Redesigning a minibinder against a Salinigranum universal stress protein

The target was a universal stress protein from Salinigranum: MRLLVAIDGTDASEGALDYALEMAGRLDASLLLAFVIEPAVRVTAEEGSTRRLDGTEPIDADADDDETDTQFVREALEDARTTGDRLLHEAATRADAAGVDADTRIVTGDPVEALPSLAVEASTDGIVVGHRSTANHADDVGGSVAKALIERSSVPVTVVT

The starting binder had 63 residues: SNILRVELSVESGGRWRPWTIEPGFYPSEERLIRFLERLALREVPDYRRIRIRYDGKEIELRR

This is the structural model for those sequences.
Amino acid sequence: MRLLVAIDGTDASEGALDYALEMAGRLDASLLLAFVIEPAVRVTAEEGSTRRLDGTEPIDADADDDETDTQFVREALEDARTTGDRLLHEAATRADAAGVDADTRIVTGDPVEALPSLAVEASTDGIVVGHRSTANHADDVGGSVAKALIERSSVPVTVVT
Amino acid sequence: SNILRVELSVESGGRWRPWTIEPGFYPSEERLIRFLERLALREVPDYRRIRIRYDGKEIELRR
Repeated sequence: MRLLVAIDGTDASEGALDYALEMAGRLDASLLLAFVIEPAVRVTAEEGSTRRLDGTEPIDADADDDETDTQFVREALEDARTTGDRLLHEAATRADAAGVDADTRIVTGDPVEALPSLAVEASTDGIVVGHRSTANHADDVGGSVAKALIERSSVPVTVVT
Repeated sequence: SNILRVELSVESGGRWRPWTIEPGFYPSEERLIRFLERLALREVPDYRRIRIRYDGKEIELRR
């Protein structure tokens, strides 16, 4: 049995990892620990117009805006890889201390596409994700990824609150 | 915590203008601040200060 765990450095994903480690110990399961990099920045101005800076798009060499926005996205993707490496290493260290076999993976893409695809590719039996919420508040816009995963995944999804 | 949604407010002449930034990935605070300062300068060349809010934190910077 193999469970995919989405790691994103939030308190919610830390709770998801805690749950997954406990269940893997009881089920004699292994883990696949995944960090997803979404390679785009959206900037919304006061009038509601939205600009998208996509780190996967070719750079326009005519750069009358200079290279700064593209450079930010490129540098921020490097930060995200460094962050992902650190978070996955910490999670793998916790799994090892708990006697749970774990592998790590960084993937790039939209989380609601990338996680179900990885779950199938890696022959996992389920996905474990945290439910993002603002502490002590009822309104939670971060839960839309978990909700979309439930609707799109071909394997069971456990949302940990 | 990861930086997934940021509110930037830019002040000039007593007026505040807002932007919402959704990085989609997890930039360091340092790179995010540098980006937001450059965005503010480009959009409001005479800005005096900015406010940055994310993850329950607020940062104010003067030019």

The site combined an exposed strand edge with a neighbouring helix. The binder's second strand paired with that edge through backbone hydrogen bonds to target R42, T44 and E46. Binder F25 lay among target P39, V41, A76, L77 and A80, while the binder's helix set F35 against target L53 and F72, and R31 against target E75 and D79. All structures and outcomes here were computed, and none was measured experimentally.

The first trial introduced I21T/Y26P/R38M, and predicted binding declined steeply. In the parent, I21 had rested on target V43, Y26 on target F35 and R38 on target T68. The variant could not be placed reliably, leaving it unclear which contact mattered.

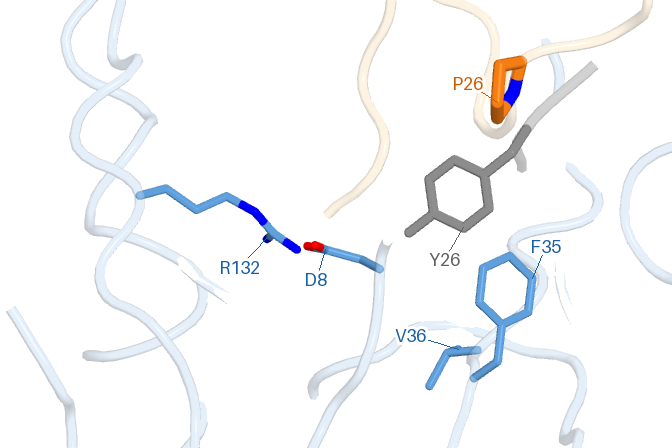
Y26P near target D8, F35, V36 and R132, with the old side chain gray, the new one orange and target residues blue. These views use one predicted model apiece and draw its polar contacts as dashes; the text counts only contacts that most of the models share.

The R17H/P18K/L32R variant's modelled affinity was lower than the parent's. Binder P18 had paired with target E46, L32 had grazed target F72, and R17 had no stable partner. No clear binding mode emerged, though a charge at hydrophobic position 32 may have disturbed the helix's packing.

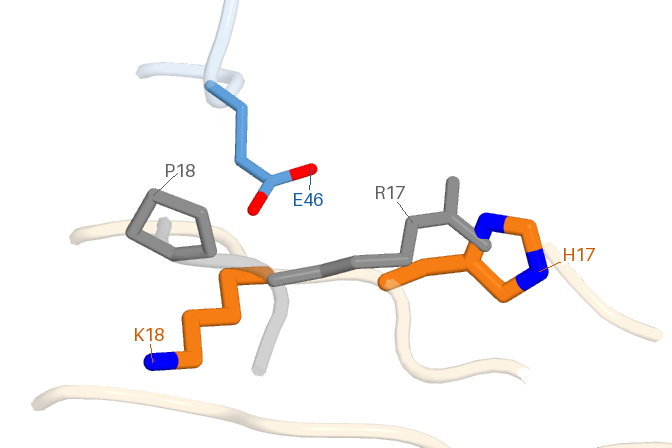
P18K and R17H beside target E46.

The N2R/R31Q/F35T variant lost much of its predicted affinity. Binder N2 had been peripheral, but glutamine could not reproduce R31's salt bridges to target E75 and D79, and threonine offered little to cover target L53 and F72. With no dependable structure, either loss was a plausible cause.

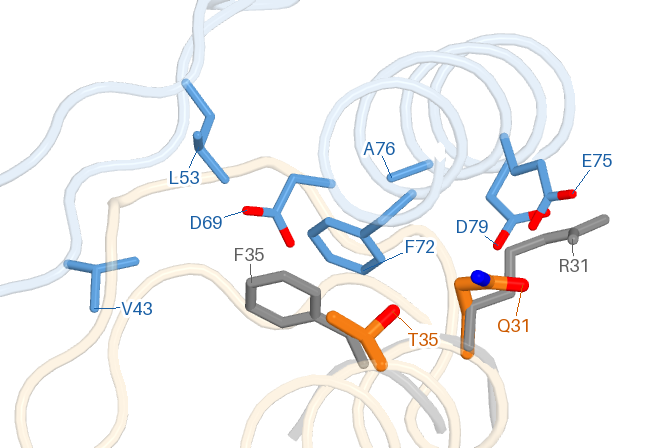
R31Q and F35T laid onto the parent's pose, with target L53, F72, E75 and D79.

The R31H/R38T change sharply decreased computed affinity. The pose was uncertain, but a short, mostly neutral histidine would poorly replace the arginine bridging target E75 and D79. Threonine at 38 may also have weakened the binder's helix or its contact with target T68.

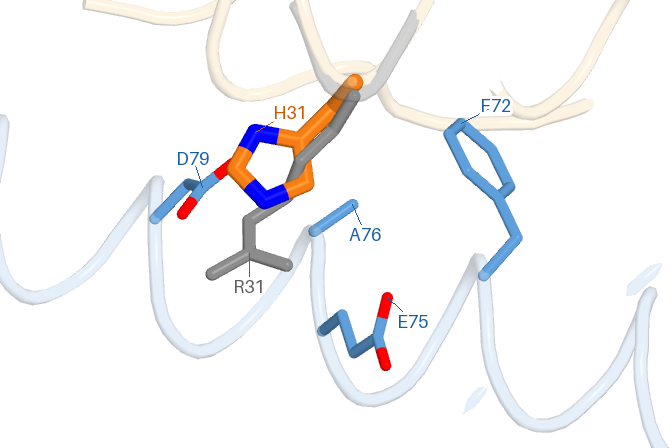
R31H laid onto the parent's pose, with target F72, E75, A76 and D79.

The binder bearing P18F/F35W was predicted to engage the target more tightly, and became the parent. F18 kept the backbone pairing with target E46 and added a hydrogen bond, plausibly through the amide hydrogen that proline lacks. W35 retained target L53 and F72, reached V43 and T68, and hydrogen-bonded to D69, an indole suiting this greasy patch with an acidic rim. Either replacement could have supplied the gain.

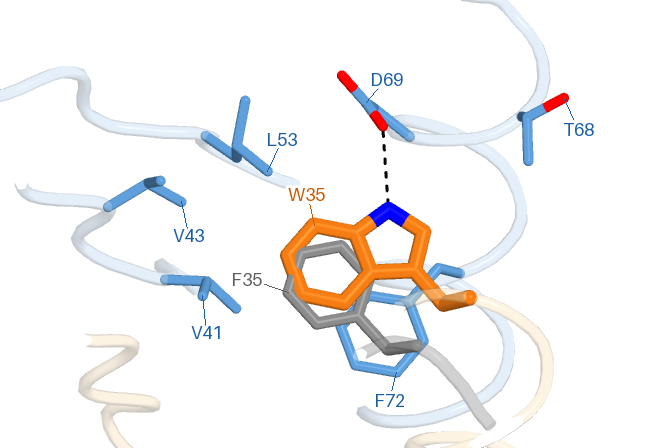
F35W among target V43, L53, T68, D69 and F72.

Against this parent, P23F/F25Y/W35V was predicted to leave a far poorer binder. Valine could neither span W35's patch nor hydrogen-bond to target D69, tyrosine brought a hydroxyl to F25's nonpolar surroundings, and position 23 gained bulk near target V41. These remained suspicions, since the complex was poorly defined.

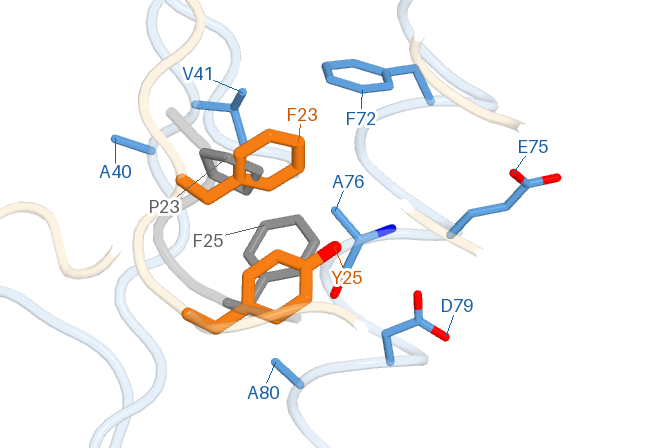
F25Y and P23F near target A40, V41, F72, A76 and A80.

The next trial made Y26R/E30A/E37R; predicted binding improved, and all three were carried forward. R26 only brushed target D79 and A80, positions 30 and 37 had no lasting contacts, and binder W35 slipped off target V43. The contacts did not explain the gain, although added positive charge may have suited this acidic target.

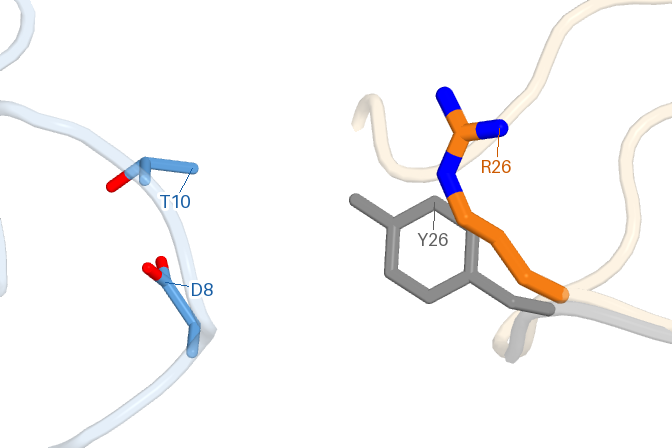
Y26R with target D8 and T10.

The S28L/K57R variant's expected affinity was about the same as the parent's, and it was not kept. Binder position 28 exchanged a backbone hydrogen bond to target D79 for packing against it, perhaps an even trade. Position 57 stayed out of contact.

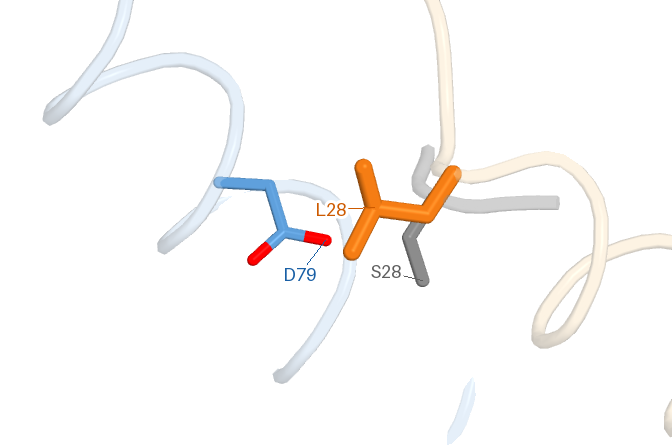
S28L beside target D79.

The I21V/R31E/E43Q variant suffered a large loss of predicted affinity. It had no trustworthy pose, but glutamate at 31 would presumably be repelled by target E75 and D79, the arginine's former partners. Valine also shortened the side chain covering target V43, while binder E43 had made no persistent contact.

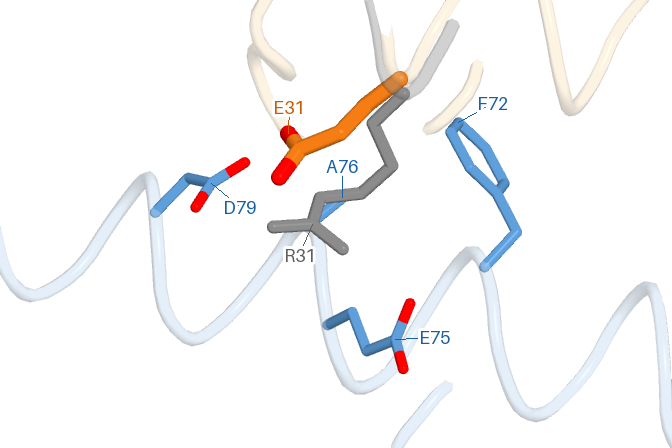
R31E laid onto the parent's pose, with target F72, E75, A76 and D79.

The R17E/T20L/R31I change greatly reduced modelled affinity. L20 preserved the backbone pairing with target T44, and E17 lost a glancing contact with target E46. I31 lay against target Q71, F72 and E75 without the old salt bridges. The binder shifted, pulling P23 and F25 off target V41, which suggested that those bridges had helped position it.

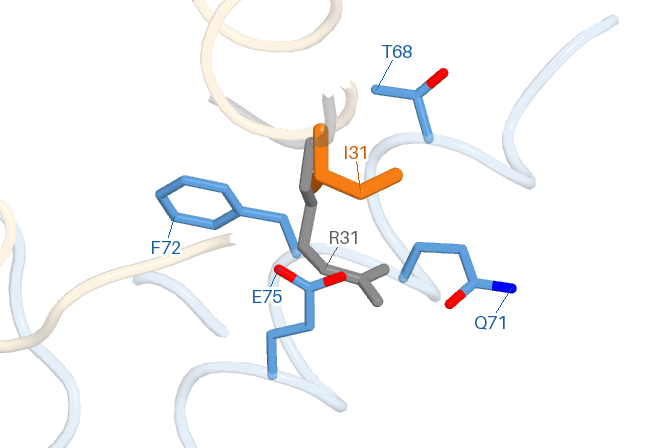
R31I with target T68, Q71, F72 and E75, the parent laid onto the variant's pose.

The binder bearing P23R/S28L/W35F was predicted to hold the target far less tightly. No convincing arrangement was found. As S28L had been tolerated earlier, the likelier causes were a charge beside target V41 and removal of the indole that bonded to target D69.

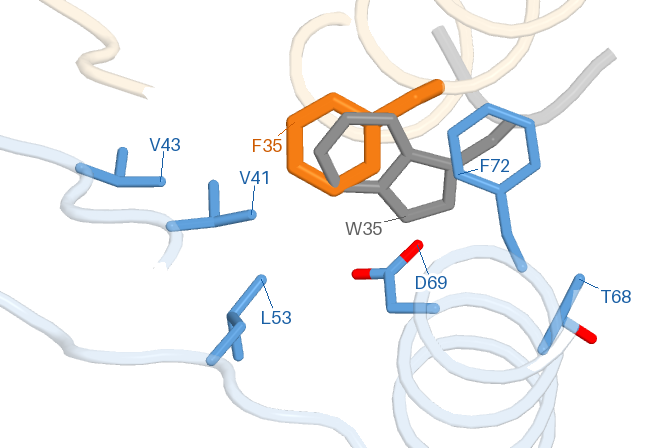
W35F among target V43, L53, D69 and F72.

Against the parent, E7N/P23L/S28L was predicted to give a better binder, and it became the new parent. L23 extended proline's contact with target V41 to include F72, and L28 leaned on target D79 while keeping the backbone hydrogen bond. Elsewhere, binder P27 met target A76, W35 regained target V43, and binder R42 formed a salt bridge with target D65. N7 had no steady partner, making L23 an attractive explanation, though it was never tested alone.

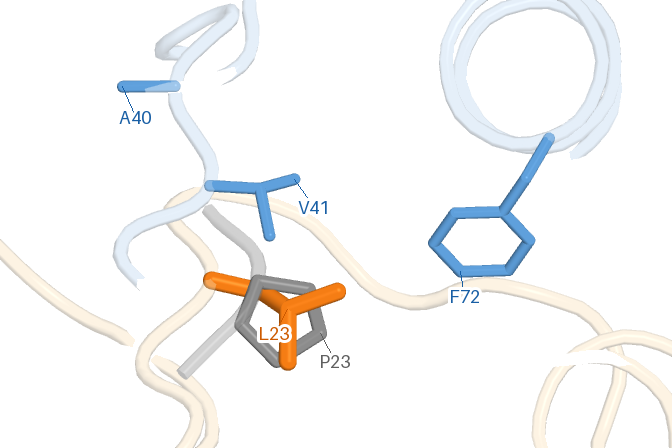
P23L beside target A40, V41 and F72.

With T20Q/I21D/P27D, predicted binding fell heavily. Binder T20 had paired with target T44 through its backbone, whereas I21 had covered target V43, and P27 target F72 and A76. The variant's placement was unresolved, but burying two carboxylates on those nonpolar surfaces would probably be costly.

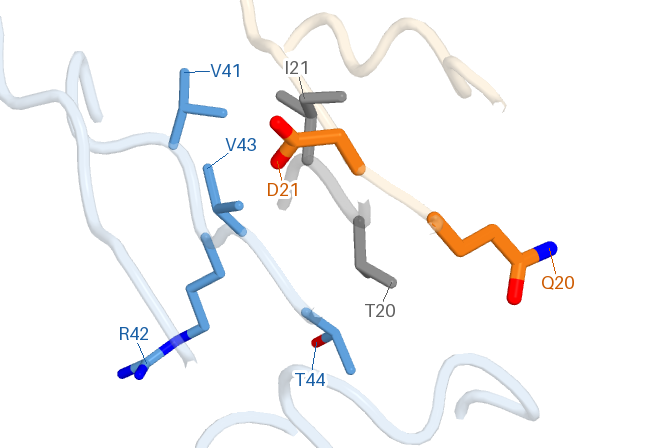
T20Q and I21D along target V41, R42, V43 and T44.

The W19Y/T20D/F25H variant's computed affinity was far lower than the parent's. Y19 still met target A45, and D20 still paired with target T44. H25 gained a hydrogen bond to the backbone of target E38 but lost V41, and binder R31 left target A76. A polar ring in a hydrophobic pocket was a plausible liability, as was the extra negative charge.

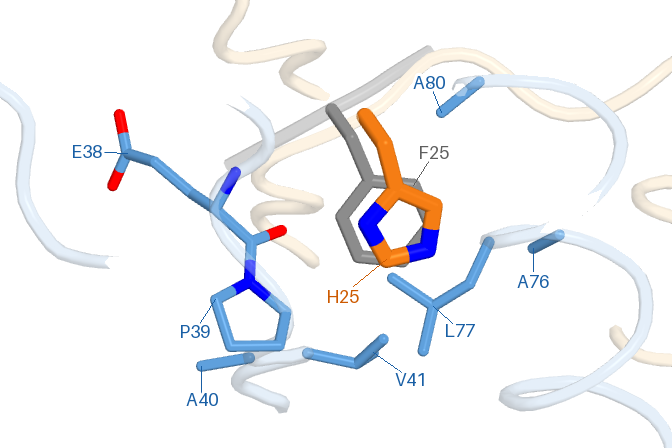
F25H among target E38, P39, V41, A76, L77 and A80.

The S1M/L4Y variant lost predicted affinity. M1 still skimmed target E38 but gave up serine's faint contacts with D110, P111 and V145, while position 4 remained marginally near target N136. Such small differences did not explain the decline.

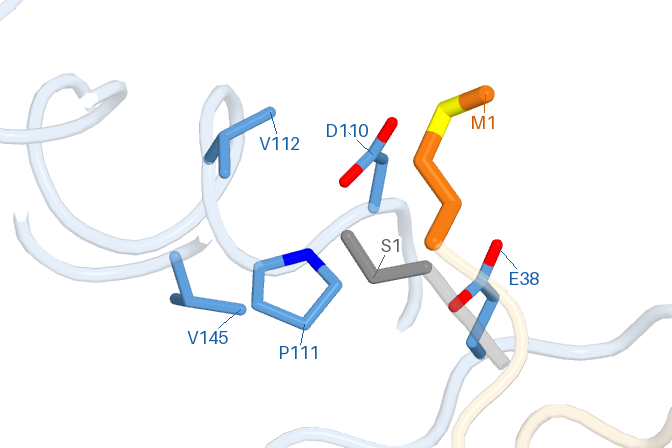
S1M near target E38, D110, P111 and V145.

The F25R/P27E change cut expected affinity severely. Binder F25 had filled the hydrophobic pocket, and P27 had sat against target F72 and A76. No reliable complex resulted, presumably because neither surface could compensate a charged side chain for losing water.

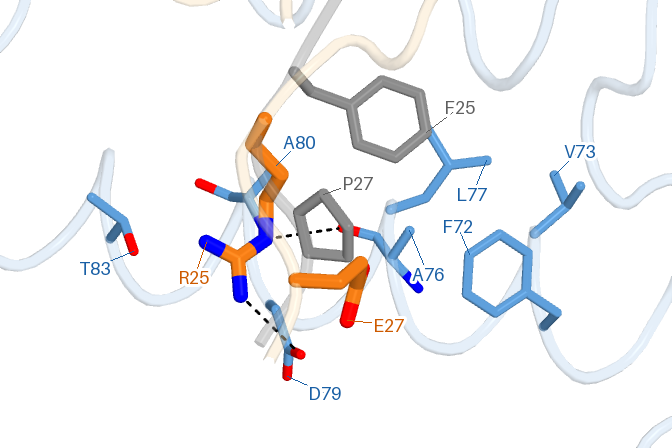
F25R and P27E near target F72, A76, L77, D79 and A80.

The binder bearing R5P/N7E/W35F was modelled as engaging much less tightly. P5 lost arginine's contact with target H137 and may have disrupted the binder's first strand, while position 7 remained unengaged. Binder F35 kept target L53 and F72 but lost V43 and the D69 hydrogen bond, consistent with a preference for tryptophan.

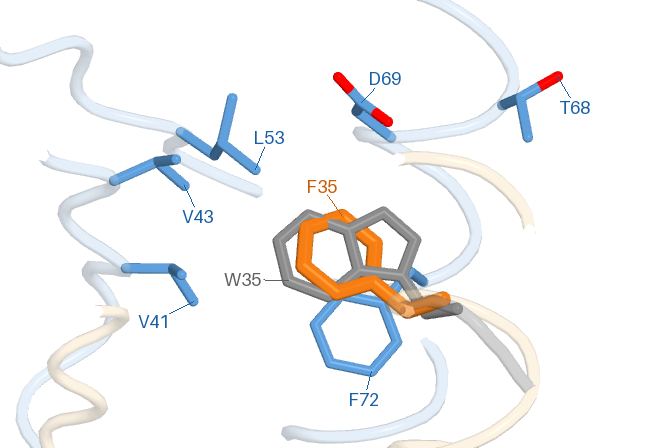
W35F with target V43, L53, D69 and F72.

Against the parent, L4F/L39I was predicted to leave a poorer binder. Only light contacts with target N136 and V43, respectively, disappeared. They hardly accounted for the result, which may have reflected packing within the binder.

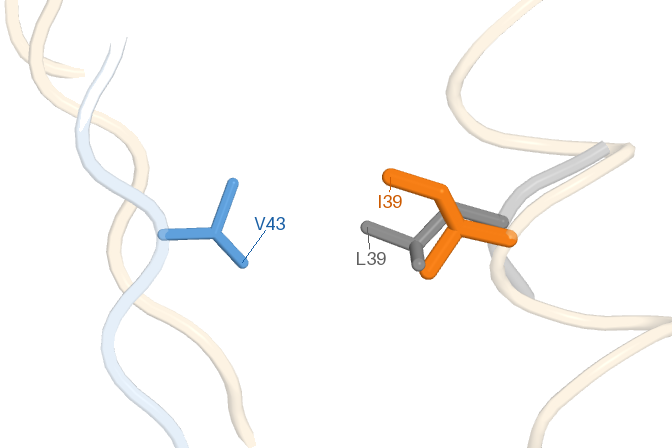
L39I near target V43.

The best design carried E7N/P18F/P23L/Y26R/S28L/E30A/F35W/E37R and was predicted to bind far better than the start, through a confidently modelled interface: SNILRVNLSVESGGRWRFWTIELGFRPLEARLIRWLRRLALREVPDYRRIRIRYDGKEIELRR

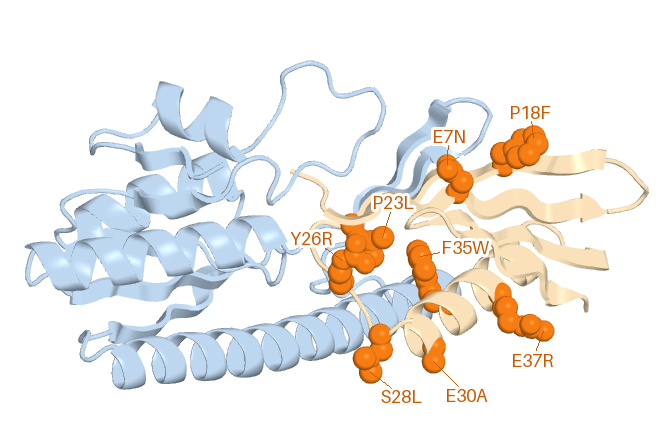
The final complex, with the target pale blue, the binder pale orange and side chains that differ from the start as orange spheres.

Although replacements always came in groups, the predictions favored a consistent arrangement. Binder positions 18, 20 and 22 supplied backbone pairing to target E46, T44 and R42. Nonpolar side chains suited binder positions 21, 23, 25 and 27, notably leucine at 23 between target V41 and F72, and phenylalanine in the pocket at 25. On the binder's helix, the predictions favored tryptophan at 35, covering target L53 and F72 while bonding to D69, with arginine at 31 for target E75 and D79 and at 42 for target D65 and D69. They disfavored designs that replaced R31, shrank W35, put proline in the first strand, or brought polar or charged groups onto the hydrophobic contacts.